# Antibody mutations against a DUF2622 domain protein

The target is a DUF2622 domain-containing protein from Enterobacterales: MSTFIVRVELHDAEPEDYDELHDKMESAGYQRQIIADSGKNYQLPDAEYIRYPATGMSTADIGSEVYKIADSVKSNPGVLVTEAASIEVLGLRPPKK

The starting binder is an antibody Fv: VH: QVQLQQSGPRLVRPSQTLSLTCAISGDSVSRRGAAWSWIRQSPSRGLEWLGRTYLGRKWYNDYAVSVKSRITVNPDTSRNQFTLQLNSVTPEDTALYYCARSGGESGASVAVLAYWGQGTLVTVSS VL: QSALTQPASVSGSPGQSITISCTGTSSDGIFPGLISWYQQHPDKAPKVLLYEVSNRPSGVSSRFSGSKSGNTASLTISGLQAEDQADYHCSSLTIDFGTVFGGGTKLTVL

Predicted structure:
């Protein structure tokens, strides 16, 4: 099983564009929260997302999906996809309601 | 435990508006991450997704291109239900109509339709 | 003309394995990692068998498995049983955030 961390940068964007990005990413199965080993849930930094796809997904596949989603919000976004070997979280806060 | 109960007329005349209702139990129409869809099925076109509504920062709608000019899907939070309105119907809109819920589980997209209503056969005829 | 192409029918004998294909392309606006499979018996609503290519919901038999190669997703049913006779539909989220279904595949168990 692979874990992907995704970071998106919208260029020349308004704050409302990032709000729409978050909603669109979540609707496509990209989460803004991570569950630590303790079982506690934490909010990822803004414009970072995590995905736990089934087998058969590459960083290129994830990158293509995310680029299309972000481009639909604000054209020509920056997208970075990392397949994580390990993840450590420090100083993150629990999700807001 | 989520259940979807459909209601609405079975016969609609051409040029009128088809209106269907889907009542939700065991969940809330306002549940974050869940989406509420209408799908129809006919022998000639098979399964055809029509549209959905869901709550994020605001209410969003997605509609199939084929019906986008005629469709509205609305939540009704006070009655915990959602509705379909399809304007200017023709006999080609005759189909079995389903409501469905998707998402609401961690990581599942709004396209994964896990809960379906019982179906309502709607005939469009003079 | 669906953006997802399935064979119209497949058949198999009890105990065999069969595979149903579902092909779409990125030029058709399909997210290839978000393919789902539904089983539909006569006069019943569809039931999700698999989502995100190969994820199996609780309560779905391990005889149903999924895979992807390029732009083609596959549903495999092993140990075919009479009750598997049904229609099978693939679907996906589209780039405009809609949803599309394949044309459906009728499985006959001989």
């Amino acid at each position: 099983m692979s874990t992907f961390i995704v970071r998106v940068e919208l260029h020349d964007a308004e704050p409302e564009d990032y709000d729409e990005l978050h909603d669109k990413m979540e609707s496509a199965g990209y989460q803004r929260q991570i569950i630590a080993d303790s079982g506690k849930n934490y909010q990822l930094p803004d414009a970072e997302y995590i995905r736990y796809p089934a087998t058969g997904m590459s960083t290129a596949d994830i990158g293509s999906e995310v680029y299309k989603i972000a481009d639909s919000v604000k054209s020509n976004p920056g997208v970075l996809v990392t397949e994580a070997a390990s993840i450590e979280v420090l100083g993150l806060r629990p999700p807001k309601k | 435990q989520v259940q979807l109960q459909q209601s609405g007329p079975r016969l609609v005349r051409p040029s009128q508006t088809l209106s269907l209702t889907c009542a939700i139990s065991g969940d809330s129409v306002s549940r974050r991450g869940a989406a509420w869809s209408w799908i129809r099925q006919s022998p000639s076109r098979g399964l055809e997704w029509l549209g959905r509504t869901y709550l994020g920062r605001k209410w969003y709608n997605d509609y199939a291109v084929s019906v986008k000019s005629r469709i509205t899907v609305n939540p009704d939070t006070s009655r915990n239900q959602f509705t379909l309105q399809l304007n200017s119907v023709t006999p080609e809109d005759t189909a079995l109509y389903y409501c469905a819920r998707s998402g609401g589980e961690s990581g599942a997209s709004v396209a994964v339709l896990a809960y379906w209503g019982q179906g309502t056969l709607v005939t469009v005829s003079s | 003309q669906s953006a997802l192409t399935q064979p119209a029918s497949v058949s198999g004998s009890p105990g065999q394995s069969i595979t149903i294909s579902c092909t779409g392309t990125s030029s058709d606006g399909i997210f290839p990692g978000l393919i789902s499979w539904y089983q539909q018996h006569p006069d019943k609503a569809p039931k999700v068998l698999l989502y995100e290519v190969s994820n199996r919901p609780s309560g779905v038999s391990s005889r149903f498995s999924g895979s992807k190669s390029g732009n083609t997703a596959s549903l495999t049913i092993s140990g075919l049983q009479a009750e598997d006779q049904a229609d099978y539909h693939c679907s996906s989220l589209t780039i405009d955030f809609g949803t599309v279904f394949g044309g459906g595949t009728k499985l006959t168990v001989l």

The site includes a helical stretch of the target carrying Asp19, Asp23, Lys24, Glu26, Ser27 and Ala28, and another carrying Asp61, Glu65, Lys68 and Ile69. Alongside are Arg51 on a strand and loop residues such as Gln31, Thr55 and Met57.

Every verdict on binding here is a prediction from scoring a modeled interface, so neither structures nor outcomes are measured. Each round is compared with the parent, meaning the best design so far. Antibody residues are labeled heavy-chain or light-chain and numbered sequentially along each chain.

## Round 1

Heavy-chain glycine 56 to leucine adds a side chain in CDR-H2, where the glycine only grazes target Asp23. The variant comes out far ahead in the prediction and becomes the parent.

The leucine lies against target Asp23 and Glu26, and light-chain Leu34 picks up a contact with target Ala28. Even acidic residues have carbon atoms to pack against, and the leucine probably covers helix surface that glycine leaves open.

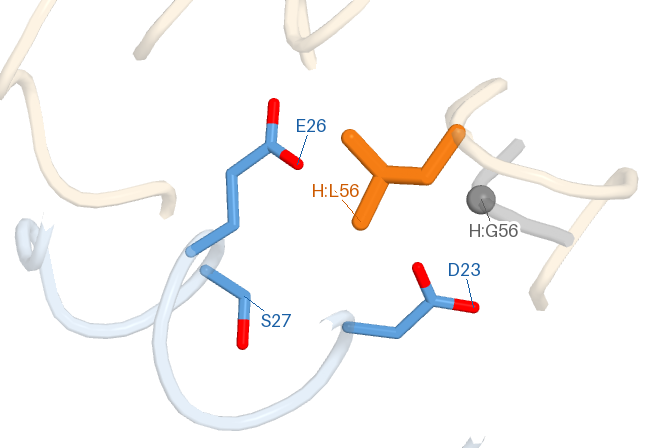
Heavy-chain glycine 56 to leucine near target Asp23, Glu26 and Ser27, with the old residue gray, the new one orange and the target residues blue. These views use one predicted model apiece and draw its polar contacts as dashes; the text follows the consensus of the predictions, so the two can differ.

## Round 2

Two heavy-chain mutations come together: arginine 57 to serine in CDR-H2 and valine 110 to isoleucine in CDR-H3. The arginine rests against target Asp19 and forms a salt bridge with Asp23. The valine sits against target Ser27, their backbones joined by a hydrogen bond.

By the score the pair is superior, and both are carried forward. The serine hydrogen-bonds to target Asp23 through backbone and side chain, while the isoleucine keeps the valine's contacts. A compact polar residue may suit Asp23 better, or the isoleucine may fill more space, but their effects cannot be separated.

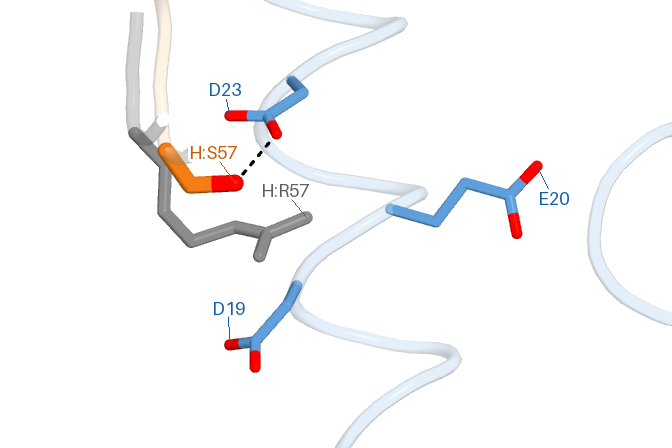
Heavy-chain arginine 57 to serine, with target Asp19, Glu20 and Asp23.

## Round 3

Light-chain phenylalanine 31 to tyrosine adds a hydroxyl to a CDR-L1 ring that lies against target Glu65 and Ile69. The prediction comes out about level, so the parent stays.

The tyrosine keeps those contacts and reaches target Lys68, while light-chain Leu93 loses touch with target Ala28. Either aromatic ring seems to serve.

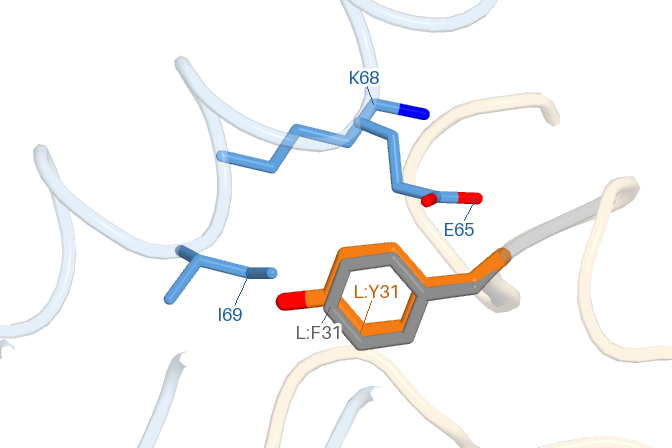
Light-chain phenylalanine 31 to tyrosine, with target Glu65, Lys68 and Ile69.

## Round 4

This round pairs heavy-chain tyrosine 54 to histidine in CDR-H2 with heavy-chain alanine 111 to glycine in CDR-H3. The tyrosine just brushes target Ser27, and the alanine has no lasting target contact. The variant roughly ties with the parent by the score and is set aside.

The replacements are just as peripheral, which probably explains the result. Light-chain Leu34 loses its contact with target Ala28 at no evident cost.

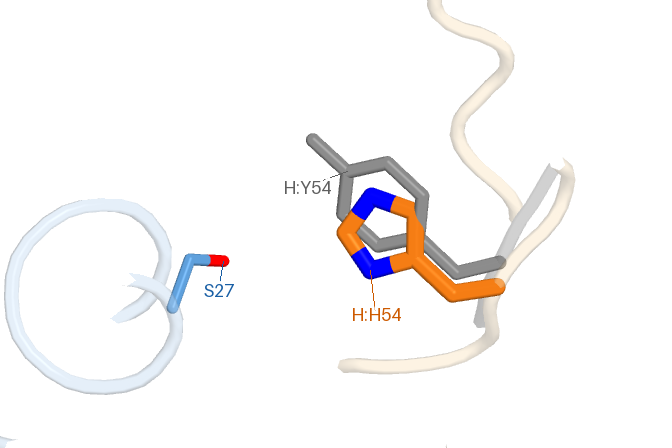
Heavy-chain tyrosine 54 to histidine, with target Ser27.

## Round 5

Heavy-chain alanine 108 to histidine enlarges a CDR-H3 residue that skims target Glu26, Ser27 and Gly29. The prediction is essentially unchanged, and the parent is kept.

The histidine only skims target Glu26 and Gly29, so its ring apparently finds little to engage. Elsewhere, light-chain Phe31 gains contact with target Lys68, and light-chain Leu34 with target Glu65.

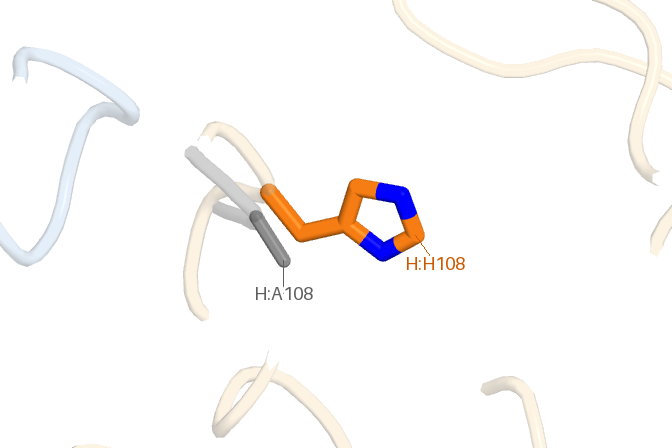
Heavy-chain alanine 108 to histidine, with no target residue near enough to draw.

## Round 6

Heavy-chain serine 57 to aspartate is combined with light-chain leucine 93 to histidine in CDR-L3. The serine hydrogen-bonds to target Asp23, and the leucine touches target Ala28. This variant comes out far behind in the prediction and is dropped.

The antibody cannot be placed reliably on the target, so there are no new contacts to read. Aspartate could repel Asp23, and the more polar histidine could be a poor partner for Ala28. Either or both may be responsible.

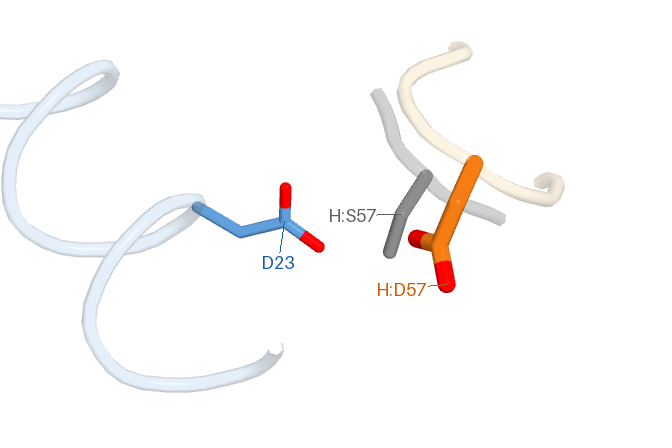
Heavy-chain serine 57 to aspartate near target Asp23, with the variant overlaid on the parent's pose.

## Round 7

Light-chain isoleucine 95 to tryptophan changes a CDR-L3 residue that leans on target Lys68. By the score the two designs are comparable, and the isoleucine stays.

The tryptophan meets the same lysine and finds no new partner, suggesting that isoleucine already covers the useful surface.

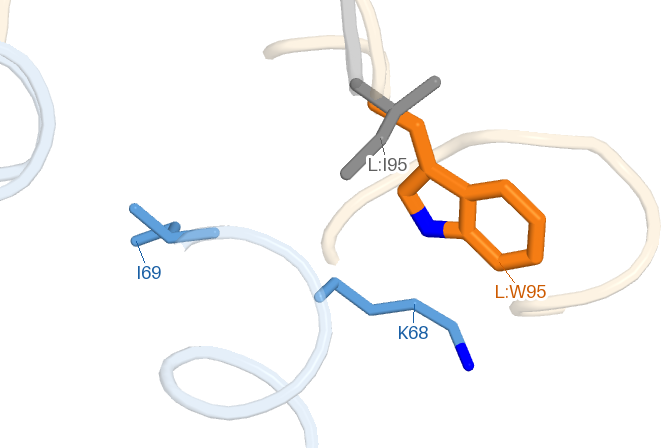
Light-chain isoleucine 95 to tryptophan, with target Lys68 and Ile69.

## Round 8

Heavy-chain alanine 108 to leucine comes with light-chain glycine 33 to tyrosine in CDR-L1. Both old residues make only glancing contacts, the alanine with target Glu26, Ser27 and Gly29, and the glycine with target Arg51, Met57 and Glu65. The pair comes out ahead in the prediction, giving a new parent.

The tyrosine settles against target Thr55, Met57 and Asp61 and hydrogen-bonds to Asp61. Target Thr55 also gains a backbone hydrogen bond with light-chain Glu52, packing with light-chain Val53 and a hydrogen bond with light-chain Ser54. The leucine remains at the fringe. These contacts point toward the tyrosine, though neither mutation is tested alone.

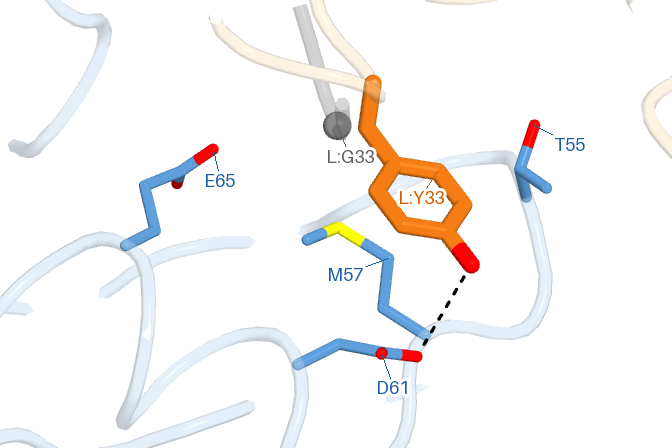
Light-chain glycine 33 to tyrosine, with target Thr55, Met57, Asp61 and Glu65.

## Round 9

Heavy-chain isoleucine 110 to threonine alters the residue that meets target Ser27 through packing and a backbone hydrogen bond. The result is inferior by the score, so isoleucine is retained.

Threonine preserves both interactions, although light-chain Phe97 loses contact with target Ala28. The local contacts do not explain the drop, but a smaller, more polar side chain may fill this space less well.

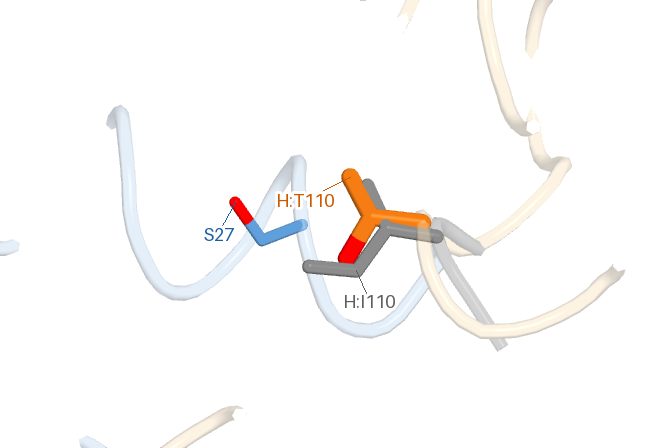
Heavy-chain isoleucine 110 to threonine, with target Ser27.

## Round 10

Light-chain phenylalanine 97 to threonine replaces a CDR-L3 ring lying across target Lys24, Ser27 and Ala28. In the prediction it comes out behind, and it is not kept.

The threonine makes no persistent target contact, and light-chain Val53 parts from target Thr55. The new side chain is probably too short to reach the helix.

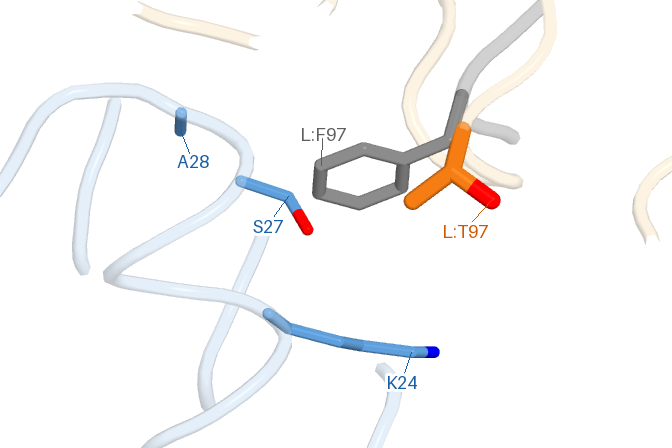
Light-chain phenylalanine 97 to threonine, with target Lys24, Ser27 and Ala28.

## Round 11

Light-chain phenylalanine 97 to tyrosine changes the same ring over target Lys24, Ser27 and Ala28. This one is about even by the score, leaving the parent in place.

The tyrosine stays against target Lys24 and Ser27 and hydrogen-bonds to the Lys24 backbone, but gives up Ala28. Together with round 10, this suggests that the ring matters and the hydroxyl brings no net benefit.

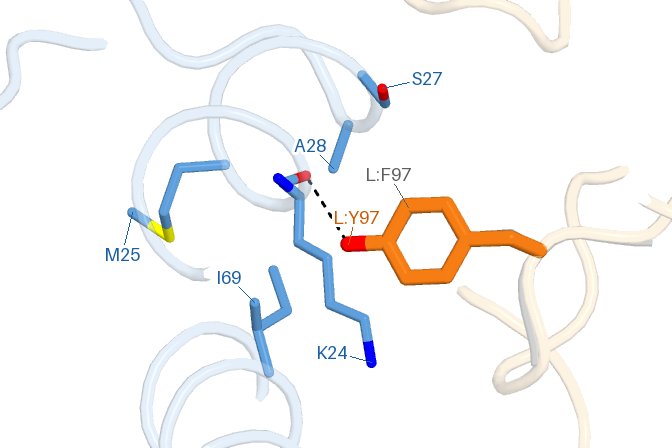
Light-chain phenylalanine 97 to tyrosine, with target Lys24, Met25, Ser27, Ala28 and Ile69.

## Round 12

Heavy-chain glycine 107 to glutamine adds a side chain where CDR-H3 lightly touches target Gly29 and Gln31. The score rates the variant inferior, and the glycine stays.

The glutamine lies against target Gln31 and Tyr52. Light-chain Phe31 gains target Ala28, while light-chain Val53 loses target Thr55. The contacts offer no clear explanation, but the loop may need a backbone shape that glycine adopts more easily.

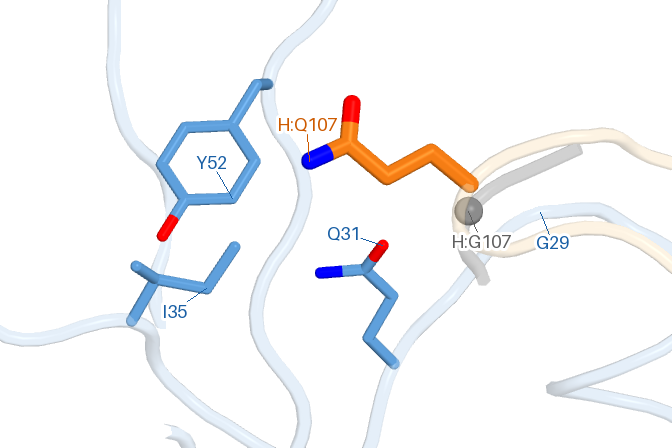
Heavy-chain glycine 107 to glutamine, with target Gly29, Gln31, Ile35 and Tyr52.

## Round 13

Heavy-chain serine 106 to leucine and serine 109 to valine both fall in CDR-H3. The first serine hydrogen-bonds to target Gln31, and the second sits against target Ala28. The prediction puts the variant on a par with the parent, and neither mutation is carried forward.

The leucine trades the hydrogen bond for packing with target Gln31, Gln33 and Ile35, while the valine keeps the Ala28 contact. The gain and loss may cancel.

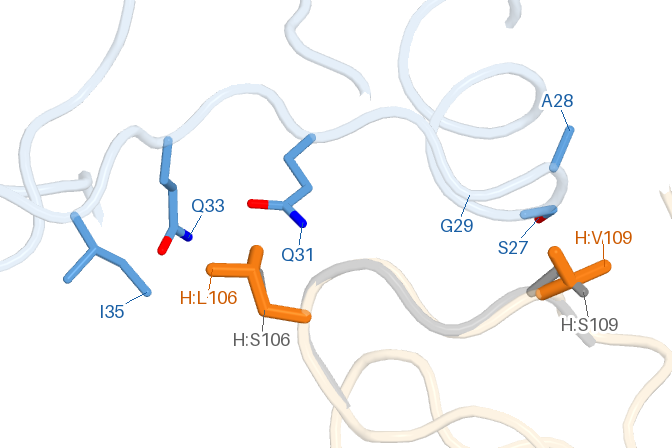
Heavy-chain serine 106 to leucine and serine 109 to valine, with target Ala28, Gln31, Gln33 and Ile35.

## Round 14

Light-chain glutamate 52 to arginine changes a CDR-L2 residue that forms a salt bridge with target Arg51 and a backbone hydrogen bond with target Thr55. The variant is far inferior by the score and is discarded.

Modeling yields no trustworthy arrangement of the complex. The likely cause is that an attractive charge pair becomes two arginines repelling each other.

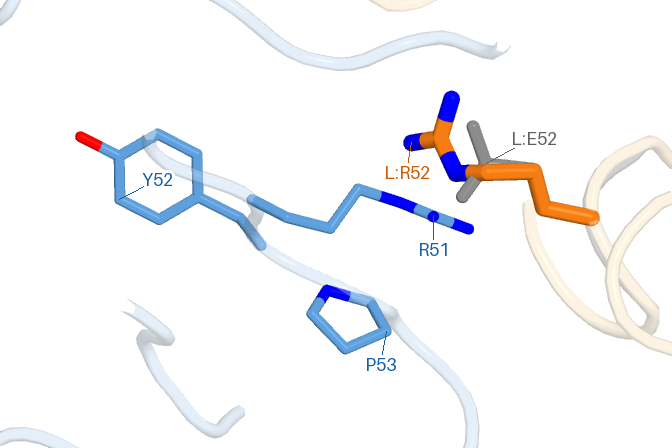
Light-chain glutamate 52 to arginine near target Arg51, Tyr52 and Pro53, with the variant overlaid on the parent's pose.

## Round 15

Heavy-chain leucine 56 to phenylalanine revisits the residue covering target Asp23 and Glu26. It comes out about level in the prediction, so leucine remains.

The ring keeps both contacts and adds target Ser27, but light-chain Phe97 loses target Ser27 and Ala28. Either hydrophobic side chain seems able to fill the space that glycine leaves empty.

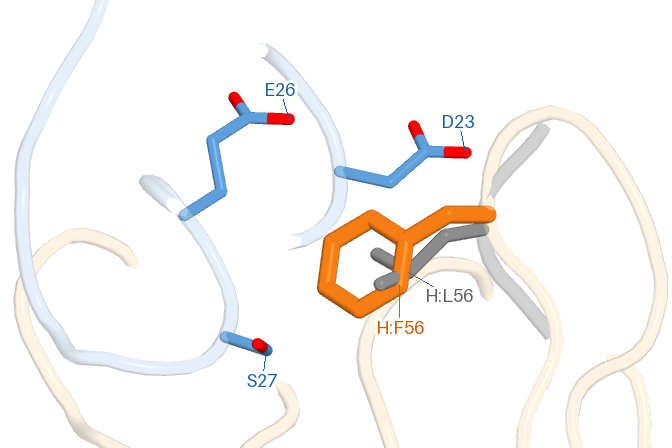
Heavy-chain leucine 56 to phenylalanine, with target Asp23, Glu26 and Ser27.

## Round 16

Light-chain tyrosine 33 to phenylalanine alters the residue that lies against target Thr55, Met57 and Asp61 and hydrogen-bonds to Asp61. The score hardly distinguishes the two, and the parent stands.

Phenylalanine retains the packing without the hydrogen bond. Whatever this position contributes therefore probably comes from the ring.

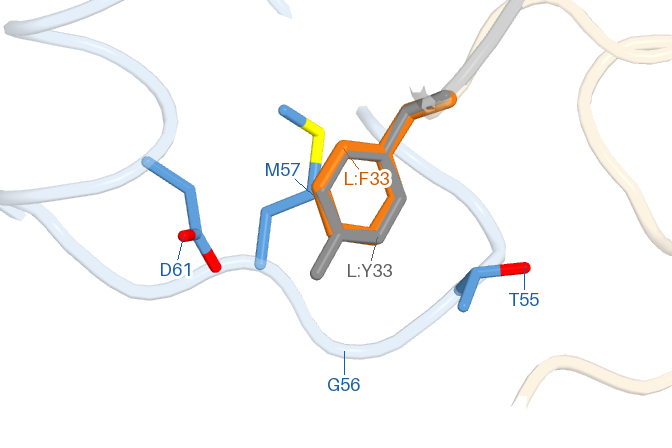
Light-chain tyrosine 33 to phenylalanine, with target Thr55, Gly56, Met57 and Asp61.

## Round 17

Light-chain phenylalanine 31 to lysine puts a flexible, positive side chain in place of the ring touching target Glu65 and Ile69. It comes out far behind in the prediction and is rejected.

The lysine finds no stable partner, not even target Glu65. Light-chain Tyr33 gains contact with Glu65 but loses target Thr55 and its hydrogen bond to Asp61, and light-chain Glu52 loses its bond to Thr55. Losing the ring, perhaps along with repulsion from target Lys68, appears to unsettle the neighboring interface.

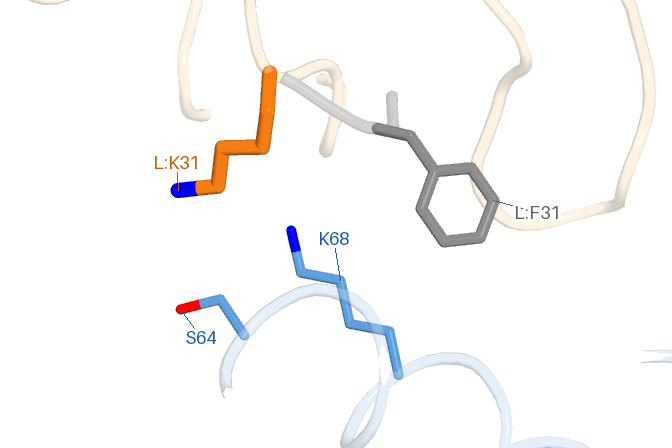
Light-chain phenylalanine 31 to lysine near target Ser64 and Lys68, with the parent overlaid on the variant's pose.

## What the predictions favor

The best design is the one from round 8, which comes out far ahead of the start in the prediction and has a confidently modeled interface. Its mutated residues are heavy-chain Leu56, Ser57, Leu108 and Ile110, and light-chain Tyr33.

Its sequence is: VH: QVQLQQSGPRLVRPSQTLSLTCAISGDSVSRRGAAWSWIRQSPSRGLEWLGRTYLLSKWYNDYAVSVKSRITVNPDTSRNQFTLQLNSVTPEDTALYYCARSGGESGLSIAVLAYWGQGTLVTVSS VL: QSALTQPASVSGSPGQSITISCTGTSSDGIFPYLISWYQQHPDKAPKVLLYEVSNRPSGVSSRFSGSKSGNTASLTISGLQAEDQADYHCSSLTIDFGTVFGGGTKLTVL

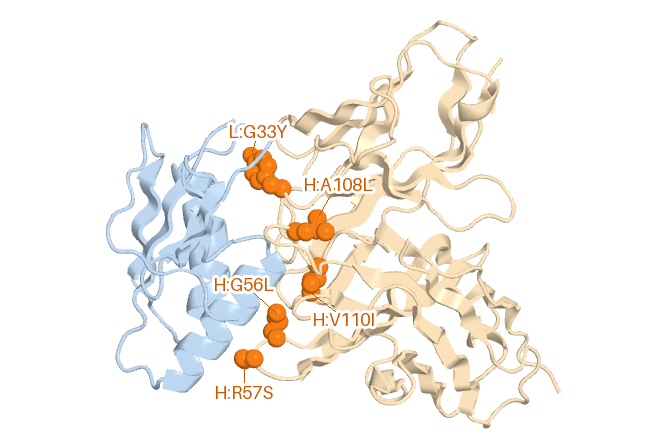
The whole final complex, with the target pale blue, the binder pale orange and side chains that differ from the start as orange spheres.

Along the target helix from Asp23 to Ala28, the predictions favor a sizable hydrophobic residue at heavy-chain 56, the clearest single gain. They also favor an aromatic ring at light-chain 97 and isoleucine over threonine at heavy-chain 110. Polar partners surround this packing: heavy-chain Ser57 and Tyr60 hydrogen-bond to target Asp23, and heavy-chain Arg32 forms salt bridges with target Asp23 and Glu26.

Across the rest of the site, they favor an aromatic ring at light-chain 31 against target Glu65 and Ile69, and glutamate at light-chain 52 opposite target Arg51. Either tyrosine or phenylalanine at light-chain 33 covers target Thr55, Met57 and Asp61.

The predictions argue against replacing the ring with lysine at light-chain 31 or threonine at light-chain 97, reversing the charge at light-chain 52, and putting glutamine at heavy-chain 107. Aspartate at heavy-chain 57 together with histidine at light-chain 93 is also best avoided. Where a suitable side chain already covers the surface, extra bulk or an added hydroxyl brings no clear predicted gain.